# Reading a Binding Site: A Nanobody Against a Histidine Kinase

How does one protein grip a surface that is greasy in one place, charged in another, and edged by an exposed strand? The target is a histidine kinase from Methanothermobacter, possibly a single domain of it. Leu107, Leu116, Met121 and Leu122 offer the target site's nonpolar surface. Arg117 and Arg125 carry positive charge, while Asp132 and Glu136 carry negative charge. The stretch from Leu135 to Ser139 can pair with a binder's backbone.

Target sequence: MSMSMIHEKLYRSENLSDIDVRGYIEGLVRSIMFSYQKPDQRVDVRFDLDDVKLNIDTIMPLGLIINELVTNAFKYAFPNGDGELLVSLKRRGDNFVLRVADNGVGLPSDFSLDNLRSLGMLLVRNLTGQLDGTLEYTSGSGTEFQIEFSEIRYAERF

The binder is a nanobody, a single antibody domain, numbered here sequentially along the chain. Its CDR2 and the framework just after it run beside the target's strand, and its CDR3 reaches the helices and loops.

Starting nanobody: EVQLLESGGGLVQAGDSLRLSCAASGRTSGIEIMGWFRQAPGKEREFVAAITADGKVRYYADSVKGRFTISRDNAKNTVYLQMNSLKPEDTAIYYCAATMVDPFLGVFGPSGYGYWGQGTQVTVSS

This is the structural model for those sequences.
């Protein structure tokens, strides 16, 4: 199952203003796991997802962010094969907080090893901006991204 | 050139809070990221926190996540580090650092920063 298959299902939905985020995120992450998990890799994926609905204009950049962050975890975080990945979406007042956290090796200090990850992080920063959100990025004995955002809505002008 | 001046250090007890400030002066218009490093006795300088010029992206070391908060006041070209729930292992000289070029993931290492302050001592007694 791929991102394009999940994306296609979203566009065929008759409720583009009211999409089930839990089902979308779980499906997307499991599709990434199927595509990127290596044969000798054992990554335990955990979900902590509120039951919320969001419109398509919000879910599309959110999905691209999740795709980049989760793909990077499978590619880079677990060179020894084993670990844990948490994907969380929680309501916080009128906002939402996405967390993607791993207990892997964290980030290297060398720019040359990170060229592709640096480009992916530029994408994540740009998409966070599309959500009018903020990004917190923690590295140490693992890596954590936390993005606080609001549903994309046109301001009422009338 | 850019000059960075730290303030707010001192002696406190475990569990206390401190707020560090770093004022940037000189040719500040090109600064992309400002941040904080610290150096404890006998240890190498380690990353603490950093913030982008627009304030939208913040970076933290795992050891300070949830206790320290970085923020900035663009009108004053000043970055703050609010340090809560201080522990004896937070004892160090804290250095402000700045870079004119977004180092992306190199933000966590000292080599990504071209400008450094003189440091301010933080001592946390048990």
């Amino acid at each position: 199952m791929s991102m394009s298959m999940i994306h296609e299902k979203l566009y065929r939905s008759e409720n583009l203003s009211d999409i089930d985020v839990r089902g979308y995120i779980e499906g997307l992450v499991r599709s990434i796991m199927f595509s990127y998990q290596k044969p000798d890799q054992r990554v335990d994926v955990r979900f902590d997802l509120d039951d919320v609905k969001l419109n398509i204009d919000t879910i599309m950049p959110l999905g691209l962010i999740i795709n980049e962050l989760v793909t990077n975890a499978f590619k880079y975080a677990f060179p020894n094969g084993d670990g844990e990945l948490l994907v969380s979406l929680k309501r916080r007042g009128d906002n939402f907080v996405l967390r993607v956290a791993d207990n892997g090796v964290g980030l290297p200090s060398d720019f040359s090893l990170d060229n592709l990850r640096s480009l992916g992080m530029l994408l994540v920063r740009n998409l966070t901006g599309q959500l009018d959100g903020t990004l917190e990025y923690t590295s140490g004995s693992g890596t954590e991204f936390q993005i606080e955002f609001s549903e994309i809505r046109y301001a009422e002008r009338f | 050139e850019v000059q960075l001046l730290e303030s707010g250090g001192g002696l406190v007890q475990a569990g206390d809070s401190l707020r560090l400030s770093c004022a940037a002066s000189g040719r500040t218009s090109g600064i992309e990221i400002m941040g904080w490093f610290r150096q404890a006795p006998g240890k190498e300088r380690e990353f603490v926190a950093a913030i982008t010029a627009d304030g939208k992206v913040r970076y933290y070391a795992d050891s300070v996540k949830g206790r320290f908060t970085i923020s900035r006041d663009n009108a004053k070209n000043t970055v703050y580090l609010q340090m809560n729930s201080l522990k004896p292992e937070d004892t160090a000289i804290y250095y402000c650092a700045a870079t004119m070029v977004d180092p992306f993931l190199g933000v966590f290492g000292p080599s990504g920063y071209g400008y450094w302050g003189q440091g301010t001592q933080v001592t946390v007694s048990s």

Structures and binding effects alike are computed, not measured; however plausible, they remain predictions. Each mutant below is compared with the incumbent, the best design so far, which at first is the starting nanobody.

## CDR3 against the target's helices and loops

What does the mutation Gly109Tyr, in CDR3, do to the starting design?

Result: This mutant is predicted to boost binding, and it becomes the incumbent. Gly109 has no lasting contact with the target. Tyr109 touches the target's Ser109 and Phe111, and its side chain hydrogen-bonds to the backbone of Pro108. A likely reason is that an aromatic, partly polar side chain suits this mixed loop.

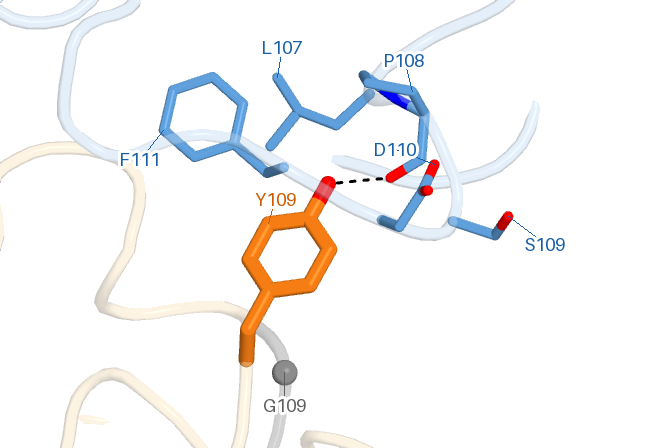
Gly109Tyr in close-up, with the old residue in gray, the new one in orange, and the target's Leu107, Pro108, Ser109, Asp110 and Phe111 in blue. Only one of the repeated predictions is pictured each time, with dashes for its possible hydrogen bonds; only those that persist from model to model count as bonds in the text.

One position earlier in CDR3, how does Phe108His fare?

Result: The change is computed to be highly unfavorable, so the incumbent stays. Phe108 rests against the target's Leu107, Tyr137 and Ser139. The model cannot place His108 reliably, so its own contacts are unknown. Histidine is smaller and more polar than phenylalanine, which probably suits these neighbors less well.

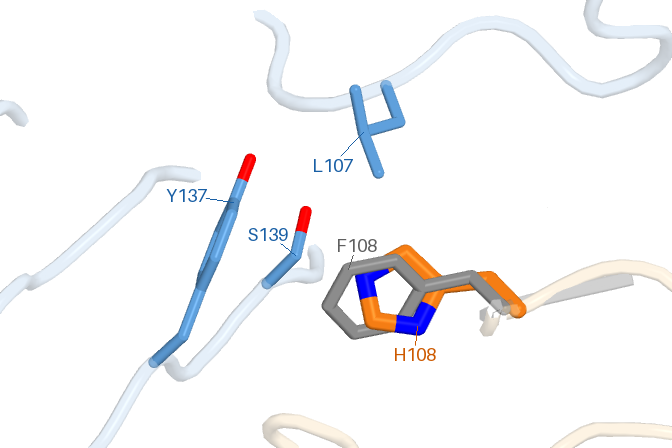
Phe108His laid onto the earlier design's pose, near the target's Leu107, Tyr137 and Ser139.

Return to the new tyrosine in CDR3. What follows from Tyr109Lys?

Result: Binding is predicted to diminish greatly, and the mutation is not kept. Tyr109 contacts the target's Ser109 and Phe111 and hydrogen-bonds to the Pro108 backbone. Lys109 keeps none of this and makes only a slight contact with Leu107. The loss of the aromatic ring is a plausible cause.

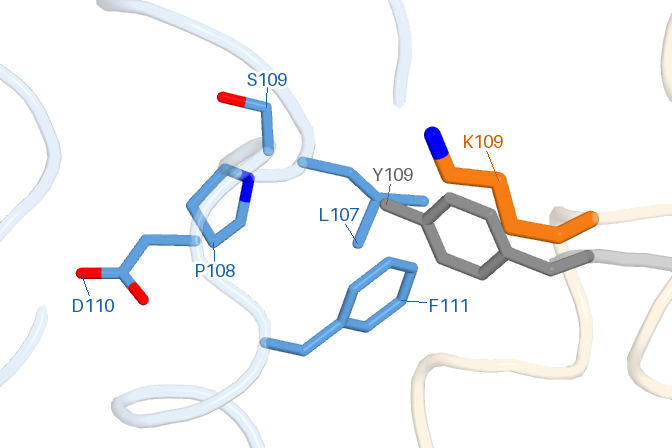
Tyr109Lys beside the target's Leu107, Pro108, Ser109, Asp110 and Phe111.

Phe104 is another aromatic residue in CDR3. What does Phe104Trp do?

Result: Predicted binding is about unchanged, and the incumbent is retained. Phe104 touches the target's Ser118 and Leu122, whereas Trp104 touches only Leu122. Since both side chains are large, aromatic and mostly nonpolar, one may largely stand in for the other.

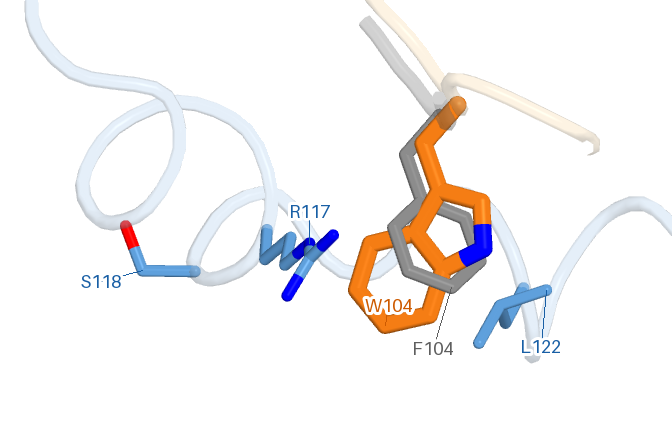
Phe104Trp with the target's Arg117, Ser118 and Leu122.

Now take two adjacent CDR3 positions together. How does the mutant Phe108Asp/Tyr109Asn compare?

Result: It is computed to be far less favorable than the incumbent, which stays in place. Before the change, Phe108 meets the target's Leu107, Tyr137 and Ser139, while Tyr109 meets Ser109 and Phe111 and bonds to the Pro108 backbone. Neither replacement can be placed with confidence. Both are smaller and more polar and lack an aromatic ring, which may explain the loss, but the pair does not show how much each contributes.

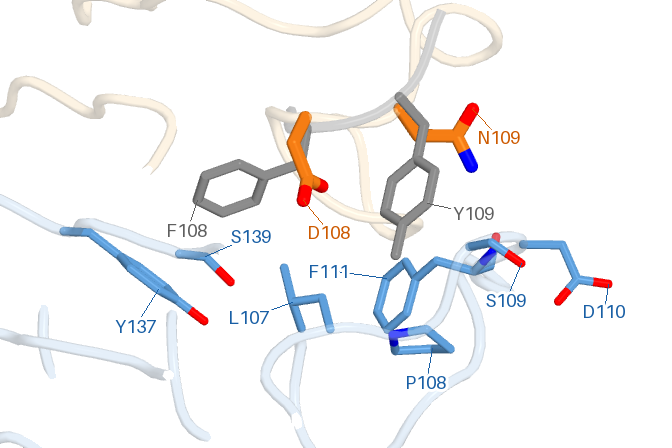
Phe108Asp/Tyr109Asn laid onto the earlier design's pose, with the target's Leu107, Pro108, Ser109, Asp110, Phe111, Tyr137 and Ser139.

Toward the start of CDR3 sits Pro103. What is the effect of Pro103Trp?

Result: A large drop in binding is predicted, and the mutation is dropped. Pro103 has no lasting contact to lose, and the position of Trp103 is too uncertain to interpret. The contacts therefore do not explain this result.

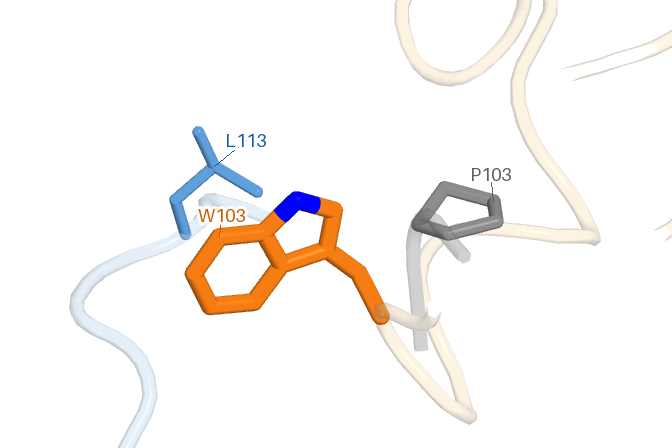
Pro103Trp in close-up, with the target's Leu113.

Position 109 comes up once more. What does Tyr109Arg do?

Result: This mutant, too, is computed to be strongly unfavorable, leaving the incumbent unchanged. Arg109 keeps the contact with the target's Phe111 but loses Ser109 and the hydrogen bond to the Pro108 backbone. Elsewhere, the binder's Leu105 loses Met121. Arginine is long but not aromatic, so length alone seems a poor substitute for tyrosine here.

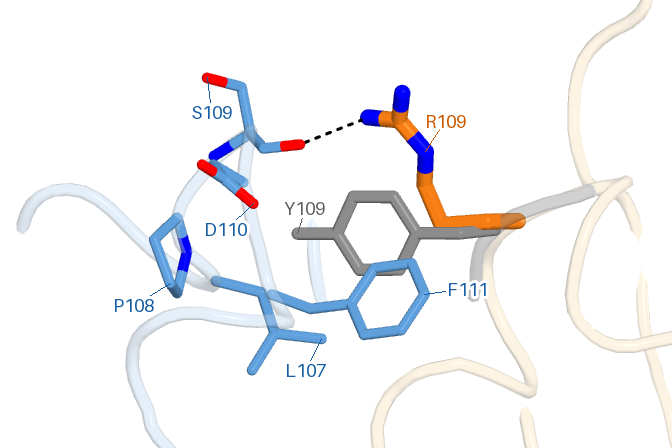
Tyr109Arg with the target's Leu107, Pro108, Ser109, Asp110 and Phe111.

What if a nonpolar CDR3 residue becomes acidic, as in Leu105Glu?

Result: The mutation is predicted to boost binding and is carried forward. Leu105 touches the target's Phe111, Arg117, Ser118, Met121 and Tyr137. Glu105 gives up Ser118 but gains Leu107, a salt bridge with Arg117 and a hydrogen bond to Tyr137. Tyr109 also gains contact with Leu107. Opposite charges at Glu105 and the target's Arg117 offer a reasonable explanation.

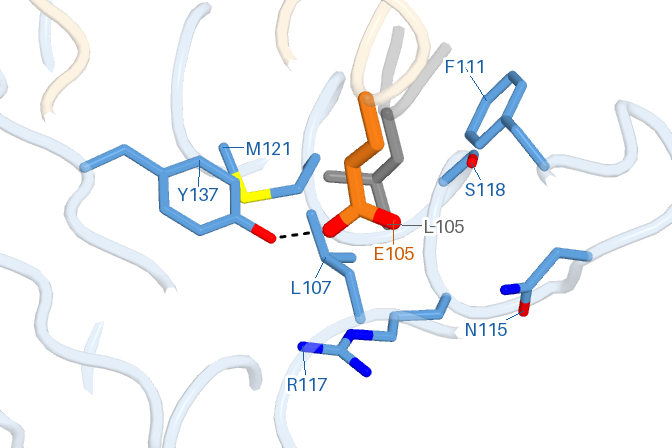
Leu105Glu among the target's Leu107, Phe111, Asn115, Arg117, Ser118, Met121 and Tyr137.

## CDR2 beside the target's strand

In CDR2, what becomes of the design with Tyr59Pro?

Result: Predicted binding diminishes sharply, so the mutation is rejected. Tyr59 lies against the target's Tyr137, but the model gives no dependable position for Pro59. The loss of an aromatic side chain facing another aromatic residue may contribute.

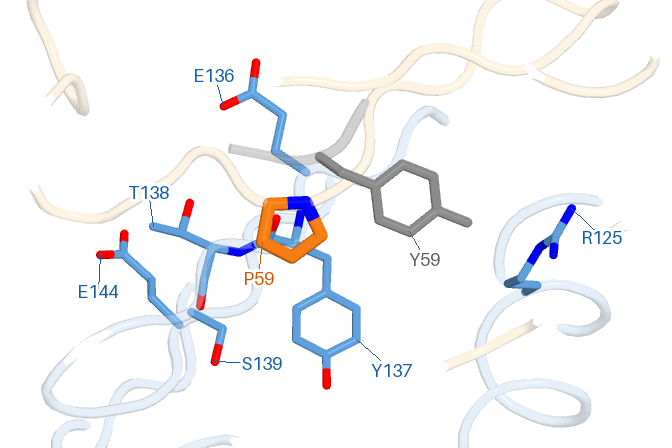
Tyr59Pro laid onto the earlier design's pose, near the target's Arg125, Glu136, Tyr137, Thr138, Ser139 and Glu144.

## CDR3 around Leu107 and Arg117

Back in CDR3, how does Phe108Ile/Tyr109Asp perform?

Result: The double mutant is computed to be far worse for binding, and the incumbent holds. Ile108 keeps the target's Leu107 but loses Tyr137 and Ser139. Asp109 keeps Phe111 but loses Leu107 and the hydrogen bond to the Pro108 backbone.

Farther away, Thr52 and Val57 gain Arg125, and Phe104 gains Met121. Against that, Tyr60 loses a backbone hydrogen bond with Ser139, and Glu105 loses Phe111 and its hydrogen bond to Tyr137. The loss of two aromatic rings is a likely factor, though their shares cannot be separated.

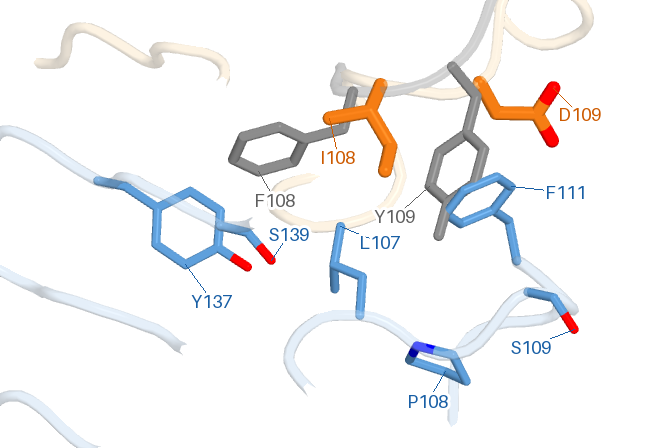
Phe108Ile/Tyr109Asp with the target's Leu107, Pro108, Ser109, Phe111, Tyr137 and Ser139.

What happens when the acidic CDR3 residue is replaced through Glu105Trp?

Result: Binding is predicted to fall by a wide margin, and Glu105 remains. Trp105 still touches the target's Leu107, Arg117, Met121 and Tyr137, adds Ser118, and hydrogen-bonds to the Arg117 backbone. It loses Phe111, the salt bridge with Arg117 and the hydrogen bond to Tyr137, while Tyr109 loses Leu107. Neutral tryptophan cannot balance arginine's charge, a probable part of the cost.

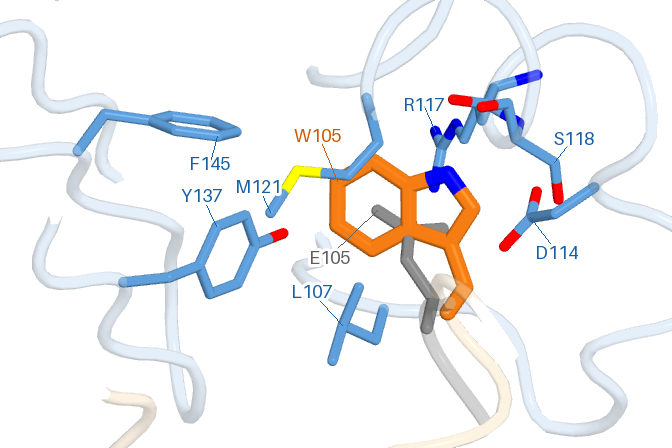
Glu105Trp beside the target's Leu107, Asp114, Arg117, Ser118, Met121, Tyr137 and Phe145.

## CDR2 and CDR3 around the target's Arg125

Val57 is a small nonpolar residue in CDR2. What does Val57Phe change?

Result: Almost nothing changes in predicted binding, and the mutation is not carried forward. Val57 touches the target's Leu135; Phe57 keeps that contact and adds Arg125 and Thr128. Tyr109 also gains Pro108. The contacts do not show why these additions bring no benefit.

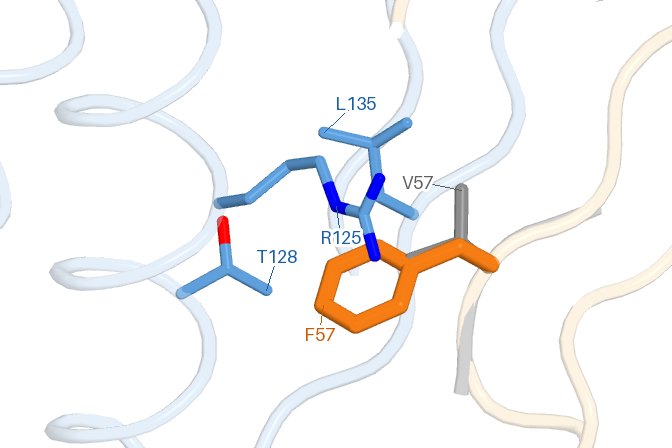
Val57Phe with the target's Arg125, Thr128 and Leu135.

Two separated CDR3 positions change next. What is the outcome of Pro103Leu/Ser111Glu?

Result: The pair is computed to be favorable and forms the new incumbent. Pro103 only grazes the target's Phe111, while Leu103 settles against Leu116. Ser111 has no lasting contact, but Glu111 touches Phe111.

Around them, Asp54 gains a salt bridge with the target's Arg125, which Thr52 and Val57 also touch. Glu105 loses Phe111 and Met121. The match between nonpolar Leu103 and Leu116 may help, but no mutant separates the two mutations.

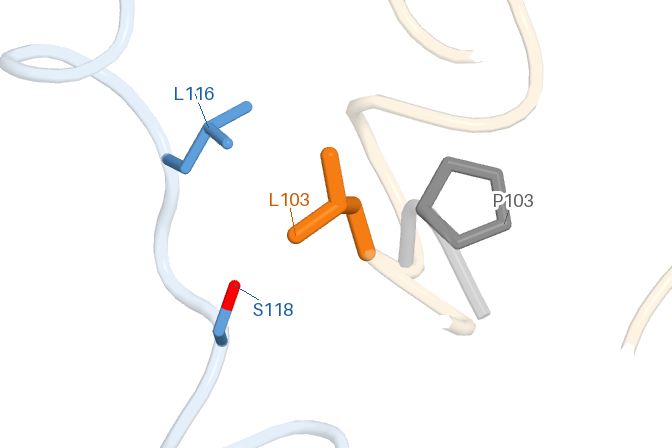
Pro103Leu near the target's Leu116 and Ser118.

How does Lys56Arg in CDR2 combine with Phe104Tyr in CDR3?

Result: Together they are predicted to diminish binding, and neither is kept. Lys56 forms a backbone hydrogen bond with the target's Leu135. Arg56 preserves it while its side chain adds a salt bridge with Asp132 and a hydrogen bond to the Gly133 backbone.

Phe104 touches Ser118, Met121, Leu122 and Arg125; Tyr104 loses only Arg125. Tyr109 also loses Leu107. Tyrosine's added polarity may be unwelcome near Met121 and Leu122, but this pair alone cannot assign the loss.

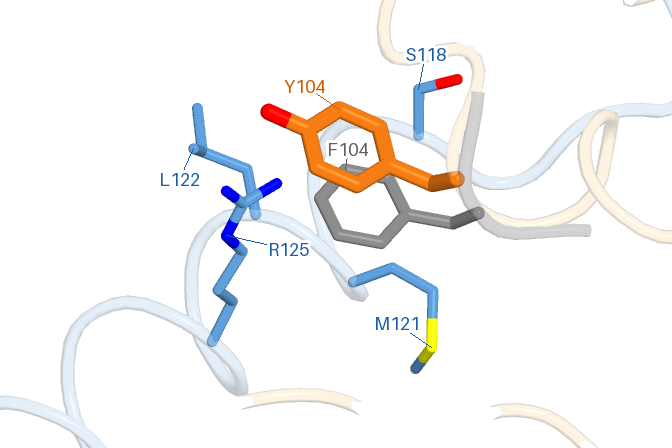
Phe104Tyr with the target's Ser118, Met121, Leu122 and Arg125.

Consider two neighbors in CDR2. What does Lys56Ser/Val57Phe do?

Result: The combination is computed to be very unfavorable, so the incumbent stands. Ser56 keeps the backbone hydrogen bond with the target's Leu135. Phe57 retains Arg125 and Leu135 and adds Thr128, while Glu105 gains Met121.

Meanwhile, Thr52 loses Arg125, Asp54 loses its salt bridge with Arg125, and Tyr60 loses Glu136. Losing that charge pairing may matter. Val57Phe alone is nearly neutral in an earlier incumbent, which casts suspicion on Lys56Ser without proving its role.

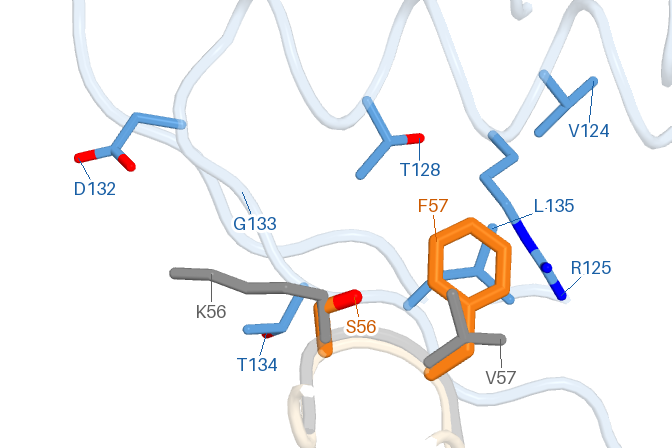
Lys56Ser/Val57Phe with the target's Val124, Arg125, Thr128, Asp132, Gly133, Thr134 and Leu135.

What is the result of joining Arg58Lys in CDR2 to Glu105Leu in CDR3?

Result: This mutant is predicted to reduce binding greatly and is set aside. Lys58 keeps Arg58's backbone hydrogen bonds with the target's Leu135 and Tyr137. Leu105 keeps Leu107 and Tyr137 but loses Arg117, including the salt bridge and the side-chain hydrogen bond to its backbone.

Thr52 and Asp54 also lose Arg125, and Phe104 loses Ser118. Neutral leucine cannot pair with Arg117's charge, a likely contributor, although the effect of Arg58Lys is not isolated.

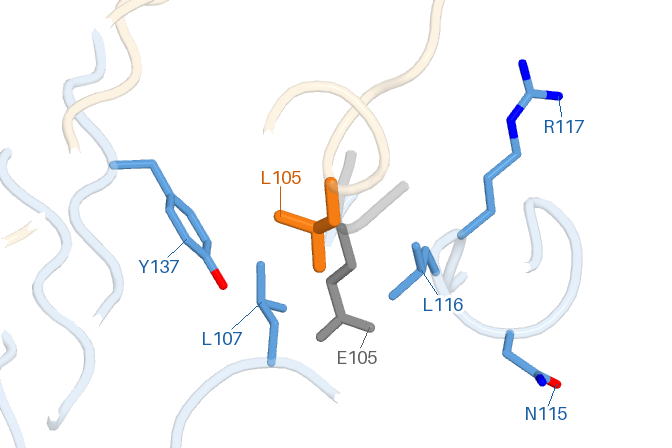
Glu105Leu with the target's Leu107, Asn115, Leu116, Arg117 and Tyr137.

Finally for CDR2, what does Lys56Arg do by itself?

Result: It leaves predicted binding essentially level, and the incumbent is unchanged. Arg56 keeps the backbone hydrogen bond with the target's Leu135, forms a salt bridge with Asp132, and hydrogen-bonds to the Gly133 backbone. Why these additions bring no gain is unclear. Because this mutation is nearly neutral alone, Phe104Tyr becomes the likelier source of the earlier pair's loss, unless the two interact.

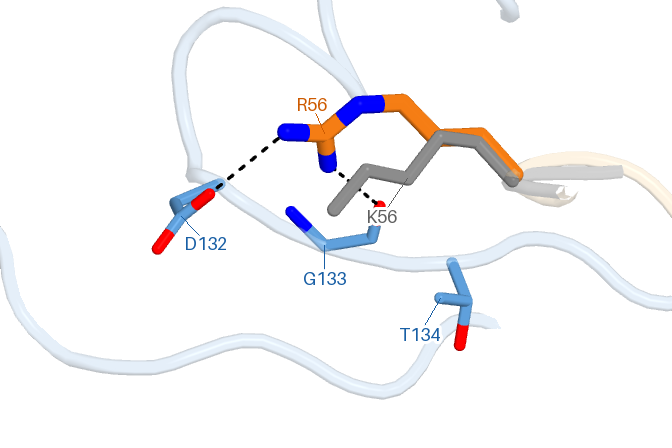
Lys56Arg with the target's Asp132, Gly133 and Thr134.

## What this target wants from a binder

The overall best design is the Pro103Leu/Ser111Glu mutant, which also carries Gly109Tyr and Leu105Glu. It is predicted to bind far better than the starting nanobody.

Final nanobody: EVQLLESGGGLVQAGDSLRLSCAASGRTSGIEIMGWFRQAPGKEREFVAAITADGKVRYYADSVKGRFTISRDNAKNTVYLQMNSLKPEDTAIYYCAATMVDLFEGVFYPEGYGYWGQGTQVTVSS

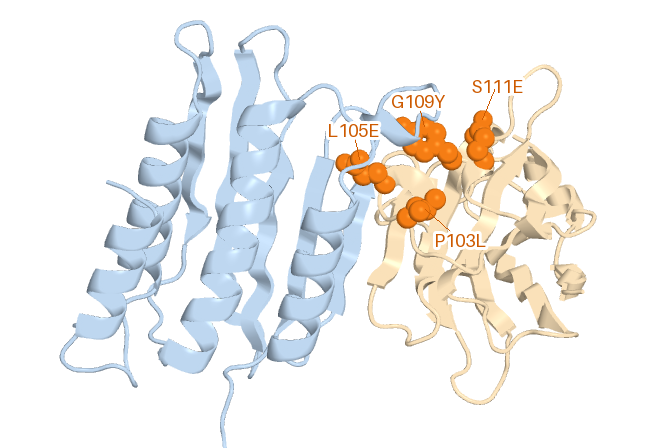
The whole final complex, with the target in pale blue, the binder in pale orange, and side chains that differ from the start as orange spheres.

In CDR3, the predictions favor aromatic residues at 108 and 109. Phe108 meets the target's Leu107, Tyr137 and Ser139, and Tyr109 covers the loop from Leu107 to Phe111. Every replacement tried at either position goes with a large loss, though some were tested only together. Position 104 favors a large aromatic residue: phenylalanine and tryptophan score alike, while tyrosine is doubtful.

An acidic residue suits position 105, where Glu105 pairs with the target's Arg117; leucine and tryptophan fare worse, though the return to leucine was tested only alongside another mutation. Leu103 and Glu111 are favored as a pair, with their separate value unknown. Tryptophan at 103 is best avoided.

Along the target's strand, the predicted interface relies on backbone hydrogen bonds from residues 56, 58, 60 and 62. Tyr59 is preferred over proline. Position 56 accepts lysine or arginine, but serine is suspect, and position 57 tolerates valine or phenylalanine. Nearby, Glu32, Asp54 and Asp102 form salt bridges with the target's Arg125, so keeping acidic residues there is sensible, though none was tested by mutation.

The broader lesson is to match aromatic surface to the Leu107 loop and Tyr137, and negative charge to the target's arginines. Extra contacts alone are a poor guide: Val57Phe and Lys56Arg both add them without any predicted benefit.